The target is a thioredoxin domain-containing protein from a viral metagenome.

Target sequence: MYQRIYIIQMETKTIVTEFESRHQFLDFLKSNPGFVVVKLGAEWCGPCKKIHNEVNDFFSRCPENVICCDIDVDDSFDLYAFLKSKKMVTGIPVIMVWKQGSVEYIPDYSYVGADKEGLANFVNMMLNIFGK

Starting nanobody (VHH), numbered sequentially along the chain: QVQLQESGGGLVQAGGSLRLSCAASGTLVSKVSMGWYRQAPGKQREWVAGISKRGGTFYADFVKGRFTISRDNAKNTVFLQMNSLKPEDTAVYYCNRFAPMFDDPDDPWGKGTQVTVSS

In silico complex, binder last:
Amino acid sequence: MYQRIYIIQMETKTIVTEFESRHQFLDFLKSNPGFVVVKLGAEWCGPCKKIHNEVNDFFSRCPENVICCDIDVDDSFDLYAFLKSKKMVTGIPVIMVWKQGSVEYIPDYSYVGADKEGLANFVNMMLNIFGK
Amino acid sequence: QVQLQESGGGLVQAGGSLRLSCAASGTLVSKVSMGWYRQAPGKQREWVAGISKRGGTFYADFVKGRFTISRDNAKNTVFLQMNSLKPEDTAVYYCNRFAPMFDDPDDPWGKGTQVTVSS
Repeated sequence: MYQRIYIIQMETKTIVTEFESRHQFLDFLKSNPGFVVVKLGAEWCGPCKKIHNEVNDFFSRCPENVICCDIDVDDSFDLYAFLKSKKMVTGIPVIMVWKQGSVEYIPDYSYVGADKEGLANFVNMMLNIFGK
Repeated sequence: QVQLQESGGGLVQAGGSLRLSCAASGTLVSKVSMGWYRQAPGKQREWVAGISKRGGTFYADFVKGRFTISRDNAKNTVFLQMNSLKPEDTAVYYCNRFAPMFDDPDDPWGKGTQVTVSS
């Protein structure tokens, strides 16, 4: 059975842009080569636009074993609704990180909101954890 | 500028039904995921139901099949059909996008519509 995984190419970094279902996402976590980073946002979201460049820079600096996902909640509705029902998210933007071996819906790290100083601190912490 | 206007609330006896409406402007309900929320006295606002731009629906566990979210794209309006109402459904009901924005003073919460269910 083939499941579609939506991607874009950003220079040398492949970015996942959509999960069709919560089940596709959870199955994706089973193949995590190191870390899976998920940014939840939307095109109409002002705070999401405010941090767009900082998040893209973060993704470009992630090593090969970090899978970066730039997810629009209107396109990946089932995944977002699932996480919301589990009280893992209350709004956007949010960045969530699963480390290898974490195969359930609870992320290992998260950053909520669009404060650039807080985001920079989170990014620096995550890059240190990634060994970068 | 997104504006959301809720209507259709009122006083109803337990077991009764109400249909809530959410008229939207400044956004197309056909292009984004929309949701209903409620806030009872002394409680935090909680989500009730969501509808994706493709028509998929999700409900909070407490709904238990009693409510149905729908939309009319031509009227740019979202609905919540509420059946088998219980006193614990008493709250102010709000619509919004299903994913609210953090740190945005323009988050377009409306005034809501009061639903009161008597025993």

All structures and effects on binding described here are inferred by computation, and none has been measured.

The first candidate carries M101A in the binder's CDR3, where Met101 lies against target Trp44, Cys45 and Pro47. The modelled interface improves, and this design becomes the baseline. Ala101 still touches Cys45 and Pro47 but no longer reaches Trp44, and binder Tyr37 loses its contact with target Lys84. Since a gain accompanies these losses, the long methionine may be a poor fit for a spot that a methyl group covers adequately.

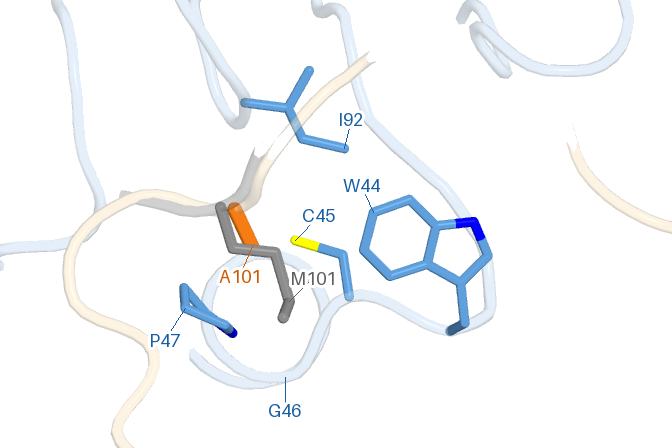
M101A beside target Trp44, Cys45 and Pro47, with the old side chain in gray, the new one in orange and target residues in blue. In every panel, a dashed line is a polar contact in that particular model; only those that persist from model to model count as bonds in the text.

The next candidate combines S33D, I51W, R97I and P100S. In CDR1, Ser33 hydrogen-bonds to target Asp74 and touches Phe77, which Ile51 of CDR2 only grazes. In CDR3, Arg97 rests on target Trp44, and Pro100 forms a backbone hydrogen bond with target Ile92. The modelled interface deteriorates sharply, and no reliable binding arrangement emerges. Placing an aspartate next to Asp74 could cause charge repulsion, but no single mutation can be blamed.

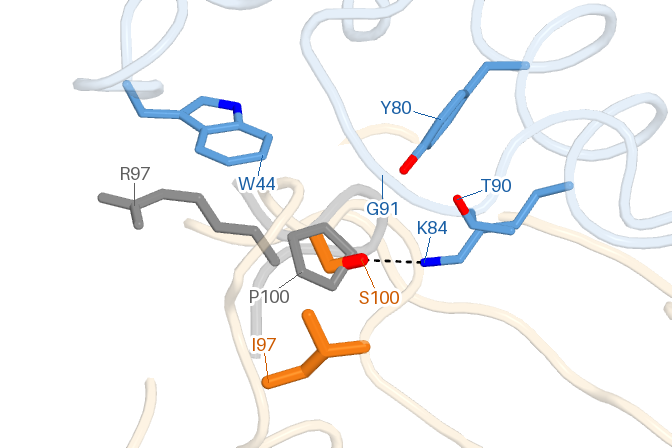
P100S and R97I, shown with target Trp44, Tyr80, Lys84, Thr90 and Gly91.

A99Y replaces a CDR3 alanine that sits among target Val73, Tyr80 and Ile92. The result is a large deterioration of the modelled interface. Tyr99 retains those neighbours, reaches target Trp44 and hydrogen-bonds to Asp74. However, binder Ser33 loses a hydrogen bond to that same aspartate, and binder Phe58 leaves target Ser85. The ring probably crowds a small hydrophobic recess and disturbs the interactions around it.

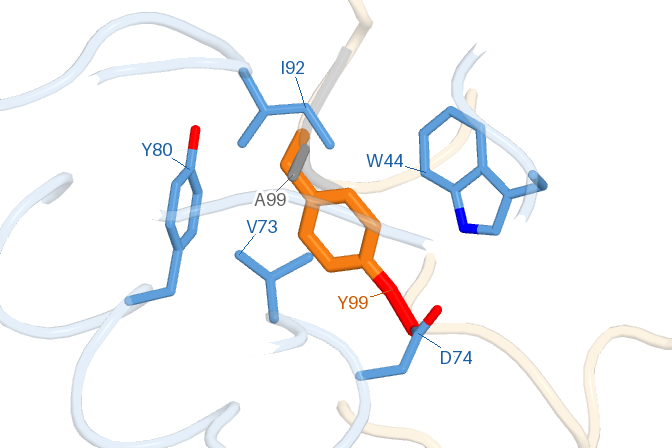
A99Y among target Trp44, Val73, Asp74, Tyr80 and Ile92.

R97I is then tried alone, exchanging the arginine that lies on target Trp44 for a branched hydrocarbon. The modelled interface deteriorates. Ile97 still meets Trp44, but other contacts shift: binder Val32 leaves target Asp74, binder Phe58 trades target Phe77 for Arg22 and Phe82, and binder Pro100 picks up target Gly91. Arginine can lay its flat, charged end against an aromatic ring, an interaction that isoleucine cannot supply and that may matter here.

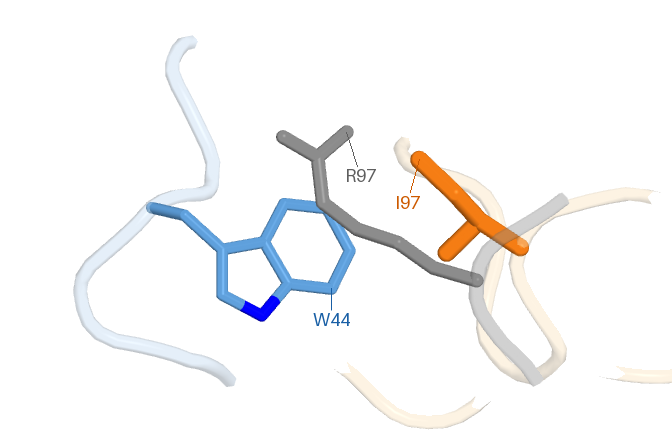
R97I next to target Trp44.

F102Y adds a hydroxyl to a CDR3 ring that contacts target Thr90, Gly91, Ile92, Val112 and Gly113, at a position whose backbone pairs with that of Ile92. The modelled interface is essentially unchanged, so the baseline stays. Tyr102 preserves these interactions, hydrogen-bonds to Thr90 and to the backbone of Thr90 and Gly91, and reaches Pro93 and Val94. The new bonds may merely offset the cost of removing water from the hydroxyl.

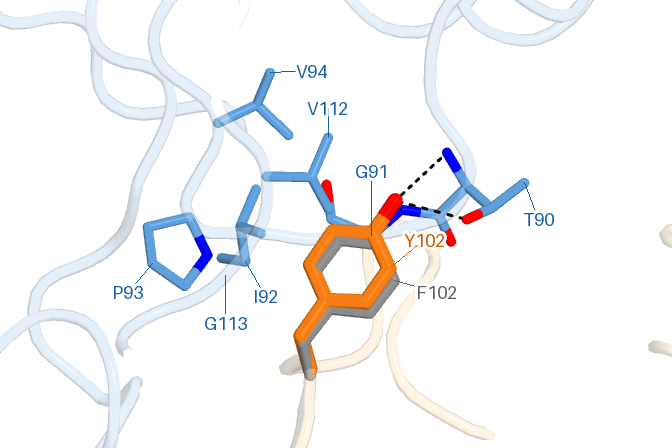
F102Y with target Thr90 to Val94, Val112 and Gly113.

In CDR3, F98L alters a residue that lies along a target helix, touching Phe77, Tyr80, Ala81 and Lys84 and hydrogen-bonding to Lys84 through its backbone. This time the modelled interface improves, and the mutation joins M101A in the baseline. Leu98 keeps all of these interactions. Binder Tyr37 now touches and hydrogen-bonds to Lys84, and binder Phe58 contacts target Arg22, although binder Arg54 loses its salt bridge to target Glu18. The smaller hydrophobic side chain plausibly lets the framework settle closer to the helix.

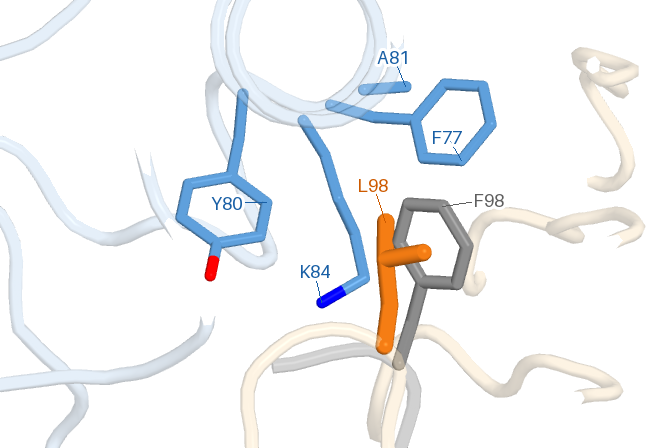
F98L against target Phe77, Tyr80, Ala81 and Lys84.

F102Y returns on this baseline, where binder Phe102 still lies against target Thr90 to Ile92, Val112 and Gly113. Again the modelled interface holds level, and the mutation is not adopted. The tyrosine makes the same hydrogen bonds to Thr90 and Gly91 and preserves the backbone pairing with Ile92. The site appears to accept either ring, with no clear reward for the extra polar contacts.

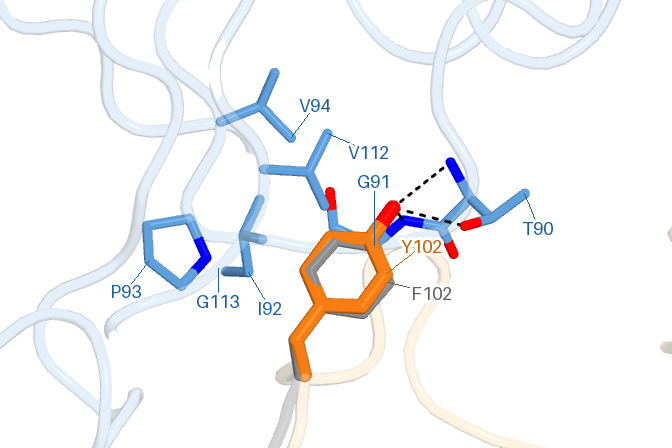
F102Y beside the target's Thr90 to Val94 stretch, Val112 and Gly113.

Another candidate groups S52D, T57V and F58R in CDR2 with P100V in CDR3. Ser52 touches target Phe77, Thr57 brushes it, and Phe58 spreads across target Arg22, Phe77, Ala81, Phe82 and Ser85. Pro100 bonds to the backbone of target Ile92. Together, the mutations make the modelled interface deteriorate.

Asp52 stays on Phe77, Val57 has no stable contact, and Val100 keeps the backbone bond. Arg58 forms a salt bridge with target Asp78, but approaches the like charge of Arg22 and retains only Phe77 from the old patch. Binder Ala99 gains contact with target Trp44, while binder Tyr37 and Leu98 lose their hydrogen bonds to target Lys84. Repulsion and reduced packing at position 58 are plausible causes, though the mutations are not separated.

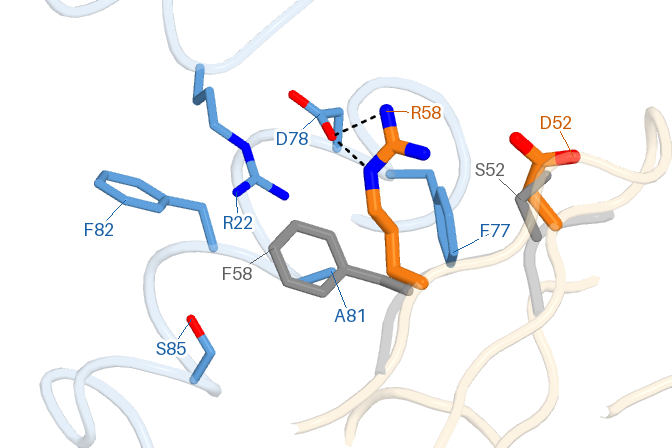
F58R and S52D near target Arg22, Phe77, Asp78, Ala81, Phe82 and Ser85.

F58L changes only the CDR2 ring that covers target Arg22, Phe77, Ala81, Phe82 and Ser85. The modelled interface deteriorates relative to the baseline. Leu58 reaches Ala81 alone, which suggests that hydrophobicity is not enough and that this patch needs the breadth of an aromatic ring.

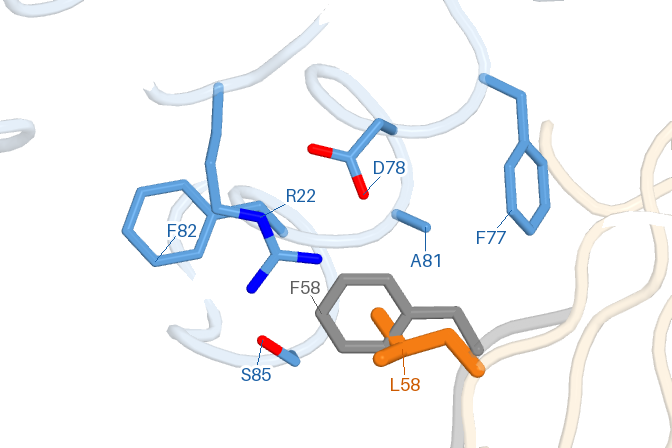
F58L facing target Arg22, Phe77, Asp78, Ala81, Phe82 and Ser85.

S33T adds a methyl group to the CDR1 serine that touches target Phe77 and bonds to Asp74 through both side chain and backbone. A marked deterioration of the modelled interface follows. Thr33 keeps the hydrogen bonds but loses Phe77. Binder Arg54 gains salt bridges with target Glu18 and Asp75, yet binder Tyr37 loses its bond to target Lys84, and binder Trp47 and Phe58 leave target Ser85 and Phe82, respectively. The branched side chain may tilt the nanobody away from the helix, at a cost that the salt bridges do not repay.

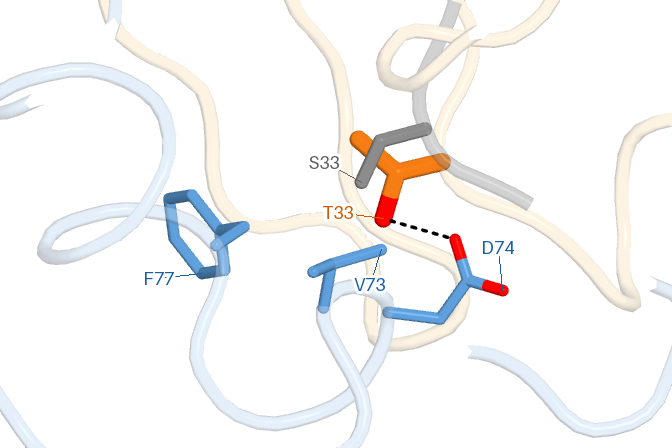
S33T with target Val73, Asp74 and Phe77.

With R97H, an imidazole replaces the binder arginine resting on target Trp44. The modelled interface deteriorates. His97 maintains that contact, but binder Trp47 separates from target Ser85 and binder Phe58 from target Phe82. Histidine is shorter and mostly uncharged at neutral pH, so it may lack the reach or charge that makes arginine suitable.

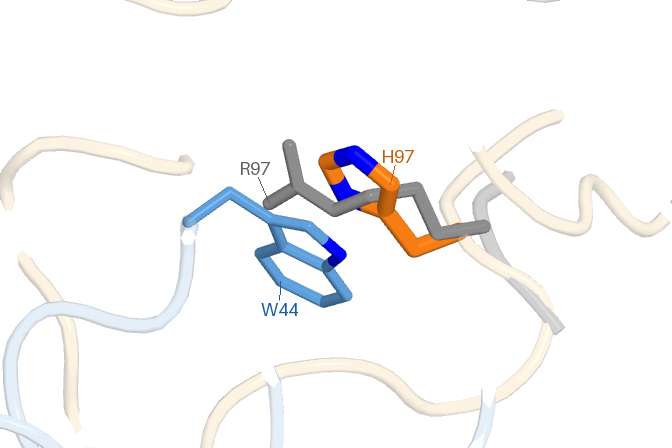
R97H alongside target Trp44.

A99Y is tried again, now with Leu98 beside it, at the binder alanine that nestles against target Val73, Tyr80 and Ile92. The modelled interface deteriorates severely, and the nanobody cannot be placed with confidence. There are no dependable new contacts to interpret, but the result agrees with the earlier inference that this recess is too small for tyrosine.

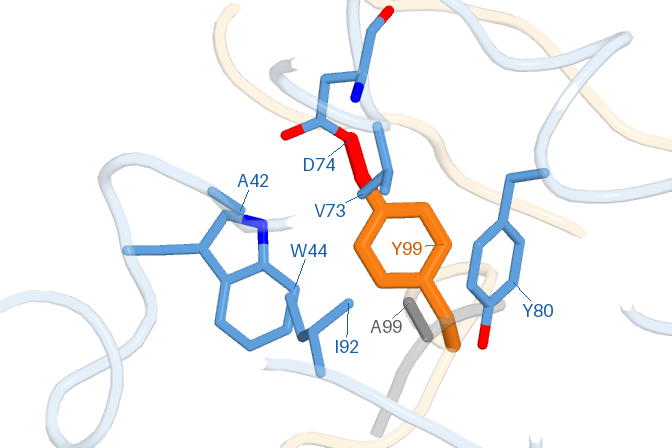
A99Y with target Ala42, Trp44, Val73, Asp74, Tyr80 and Ile92.

I51V, T57V, L98G and D104F are introduced together. In CDR2, Ile51 and Thr57 make only glancing contact with target Phe77. In CDR3, Leu98 lies against target Phe77, Tyr80, Ala81 and Lys84, and Asp104 touches target Pro47. Here the modelled interface deteriorates greatly, leaving the binding arrangement uncertain. Glycine would remove a central hydrophobic side chain and loosen the loop, although its share of the effect cannot be isolated.

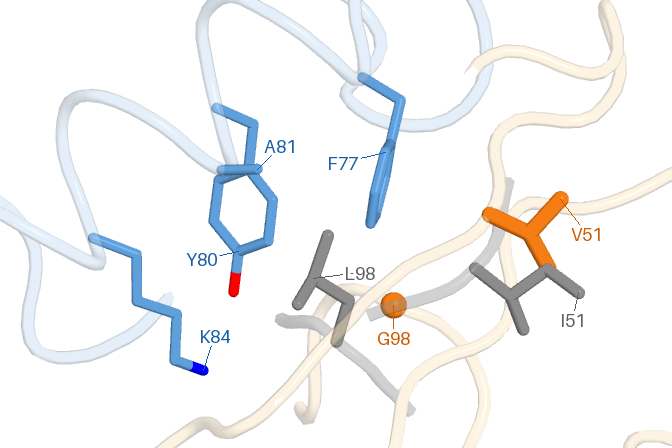
L98G and I51V, shown with target Phe77, Tyr80, Ala81 and Lys84.

R97Y puts a large aromatic residue in place of the CDR3 arginine that contacts target Trp44. The deterioration of the modelled interface is large. Tyr97 still touches Trp44, while binder Tyr37 loses its hydrogen bond to target Lys84, binder Trp47 leaves target Ser85, and binder Phe58 leaves target Arg22. Isoleucine, histidine and tyrosine all preserve the tryptophan contact, so that contact alone does not explain the preference for arginine. Its positive charge or its long, flexible chain may be what counts.

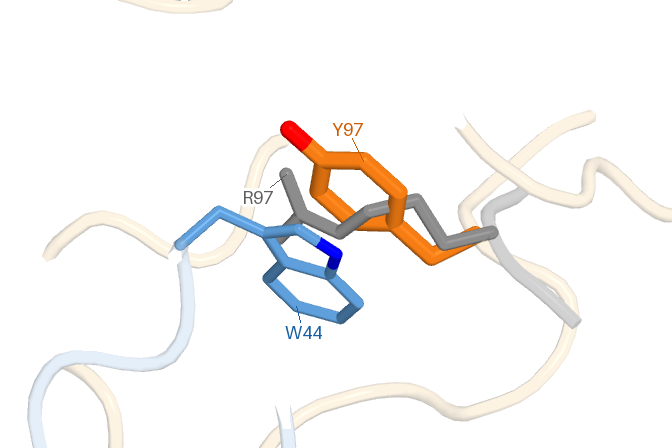
R97Y adjacent to target Trp44.

G56S gives a side chain to a CDR2 glycine that scarcely reaches target Phe77. The modelled interface improves, and Ser56 is carried forward with Ala101 and Leu98. The serine now rests against Phe77, with no other contacts changing. It probably fills a small gap beside the ring and may also make the loop less flexible.

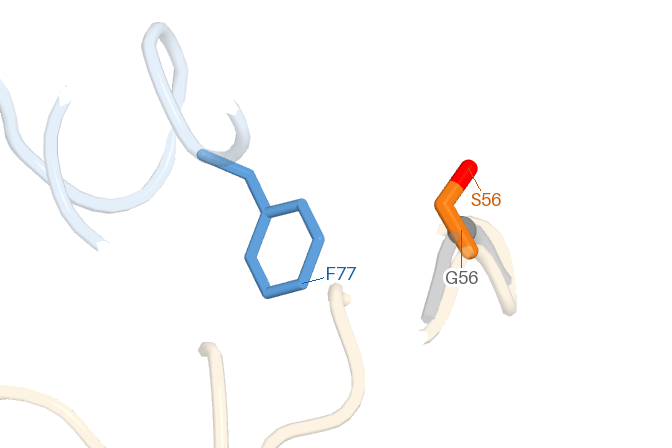
G56S beside target Phe77.

L98I substitutes an isomer for the CDR3 leucine that touches target Phe77, Tyr80, Ala81 and Lys84. The modelled interface deteriorates substantially. Ile98 keeps the backbone bond to Lys84 but misses Ala81. Binder Val32 also leaves target Trp44, and binder Tyr37 no longer hydrogen-bonds to Lys84. Leucine and phenylalanine both branch farther from the backbone and both reach Ala81, so the early branch of isoleucine likely fits this helix poorly.

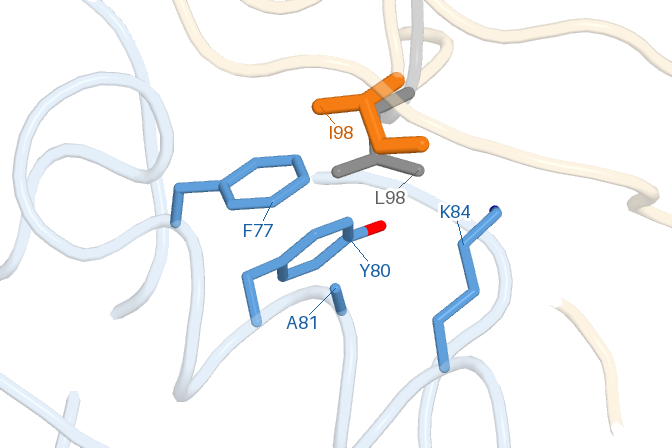
L98I against target Phe77, Tyr80, Ala81 and Lys84.

A further candidate combines L28D, V29F, S52G and F102Y. Leu28 and Val29 in CDR1 have no persistent target contacts, Ser52 in CDR2 touches target Phe77, and Phe102 in CDR3 lies against target Thr90 to Ile92, Val112 and Gly113. The modelled interface improves, and all four mutations enter the baseline.

Asp28 and Phe29 also lack stable contacts, and Gly52 only skims Phe77. Tyr102 hydrogen-bonds to target Thr90 and Gly91, touches Pro93 and keeps the backbone pairing with Ile92. Because F102Y alone makes no clear difference on earlier baselines, these contacts do not readily explain the gain. Changes in loop shape may contribute, but no individual mutation can be credited.

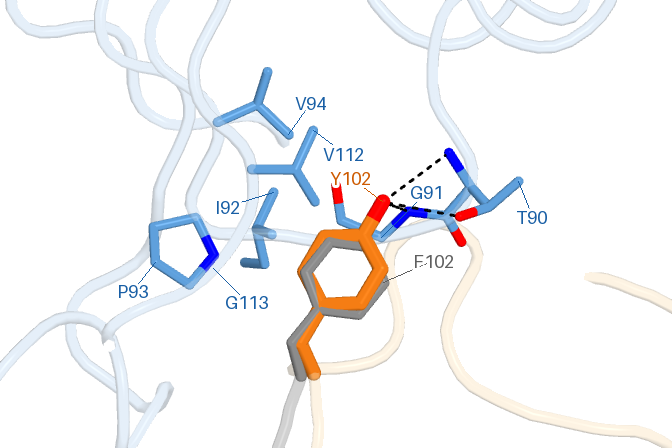
F102Y shown with target Thr90 to Val94, Val112 and Gly113.

This design is the best overall and carries L28D, V29F, S52G, G56S, F98L, M101A and F102Y. Its modelled interface is greatly improved over the starting one and is predicted with confidence.

Final nanobody sequence: QVQLQESGGGLVQAGGSLRLSCAASGTDFSKVSMGWYRQAPGKQREWVAGIGKRGSTFYADFVKGRFTISRDNAKNTVFLQMNSLKPEDTAVYYCNRLAPAYDDPDDPWGKGTQVTVSS

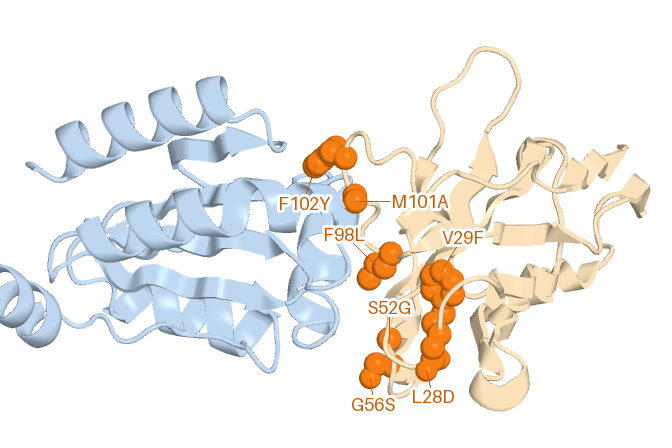
The whole final complex, with the target in pale blue, the binder in pale orange and side chains that differ from the start as orange spheres.

Against this target, the predictions favor a close fit to the helix running from Phe77 to Ser85. On the binder, that means leucine at position 98, a broad aromatic ring at 58 and a small side chain such as serine at 56, with framework Tyr37 and Trp47 meeting target Lys84. Binder Ser33 supplies hydrogen bonds to target Asp74, and binder Lys53 pairs with target Asp75.

In the rest of CDR3, the predictions favor arginine at 97 against target Trp44, alanine at 99 among target Val73, Tyr80 and Ile92, and alanine at 101 beside target Cys45 and Pro47. Binder positions 100 and 102 pair with the backbone of target Ile92, and either phenylalanine or tyrosine suits 102.

The predictions disfavor tyrosine's bulk at binder position 99, branching close to the backbone at 33 or 98, loss of the ring at 58, and each tested replacement of Arg97. Added hydrogen bonds or salt bridges do not by themselves raise predicted affinity, particularly when contacts along the target helix are lost in exchange.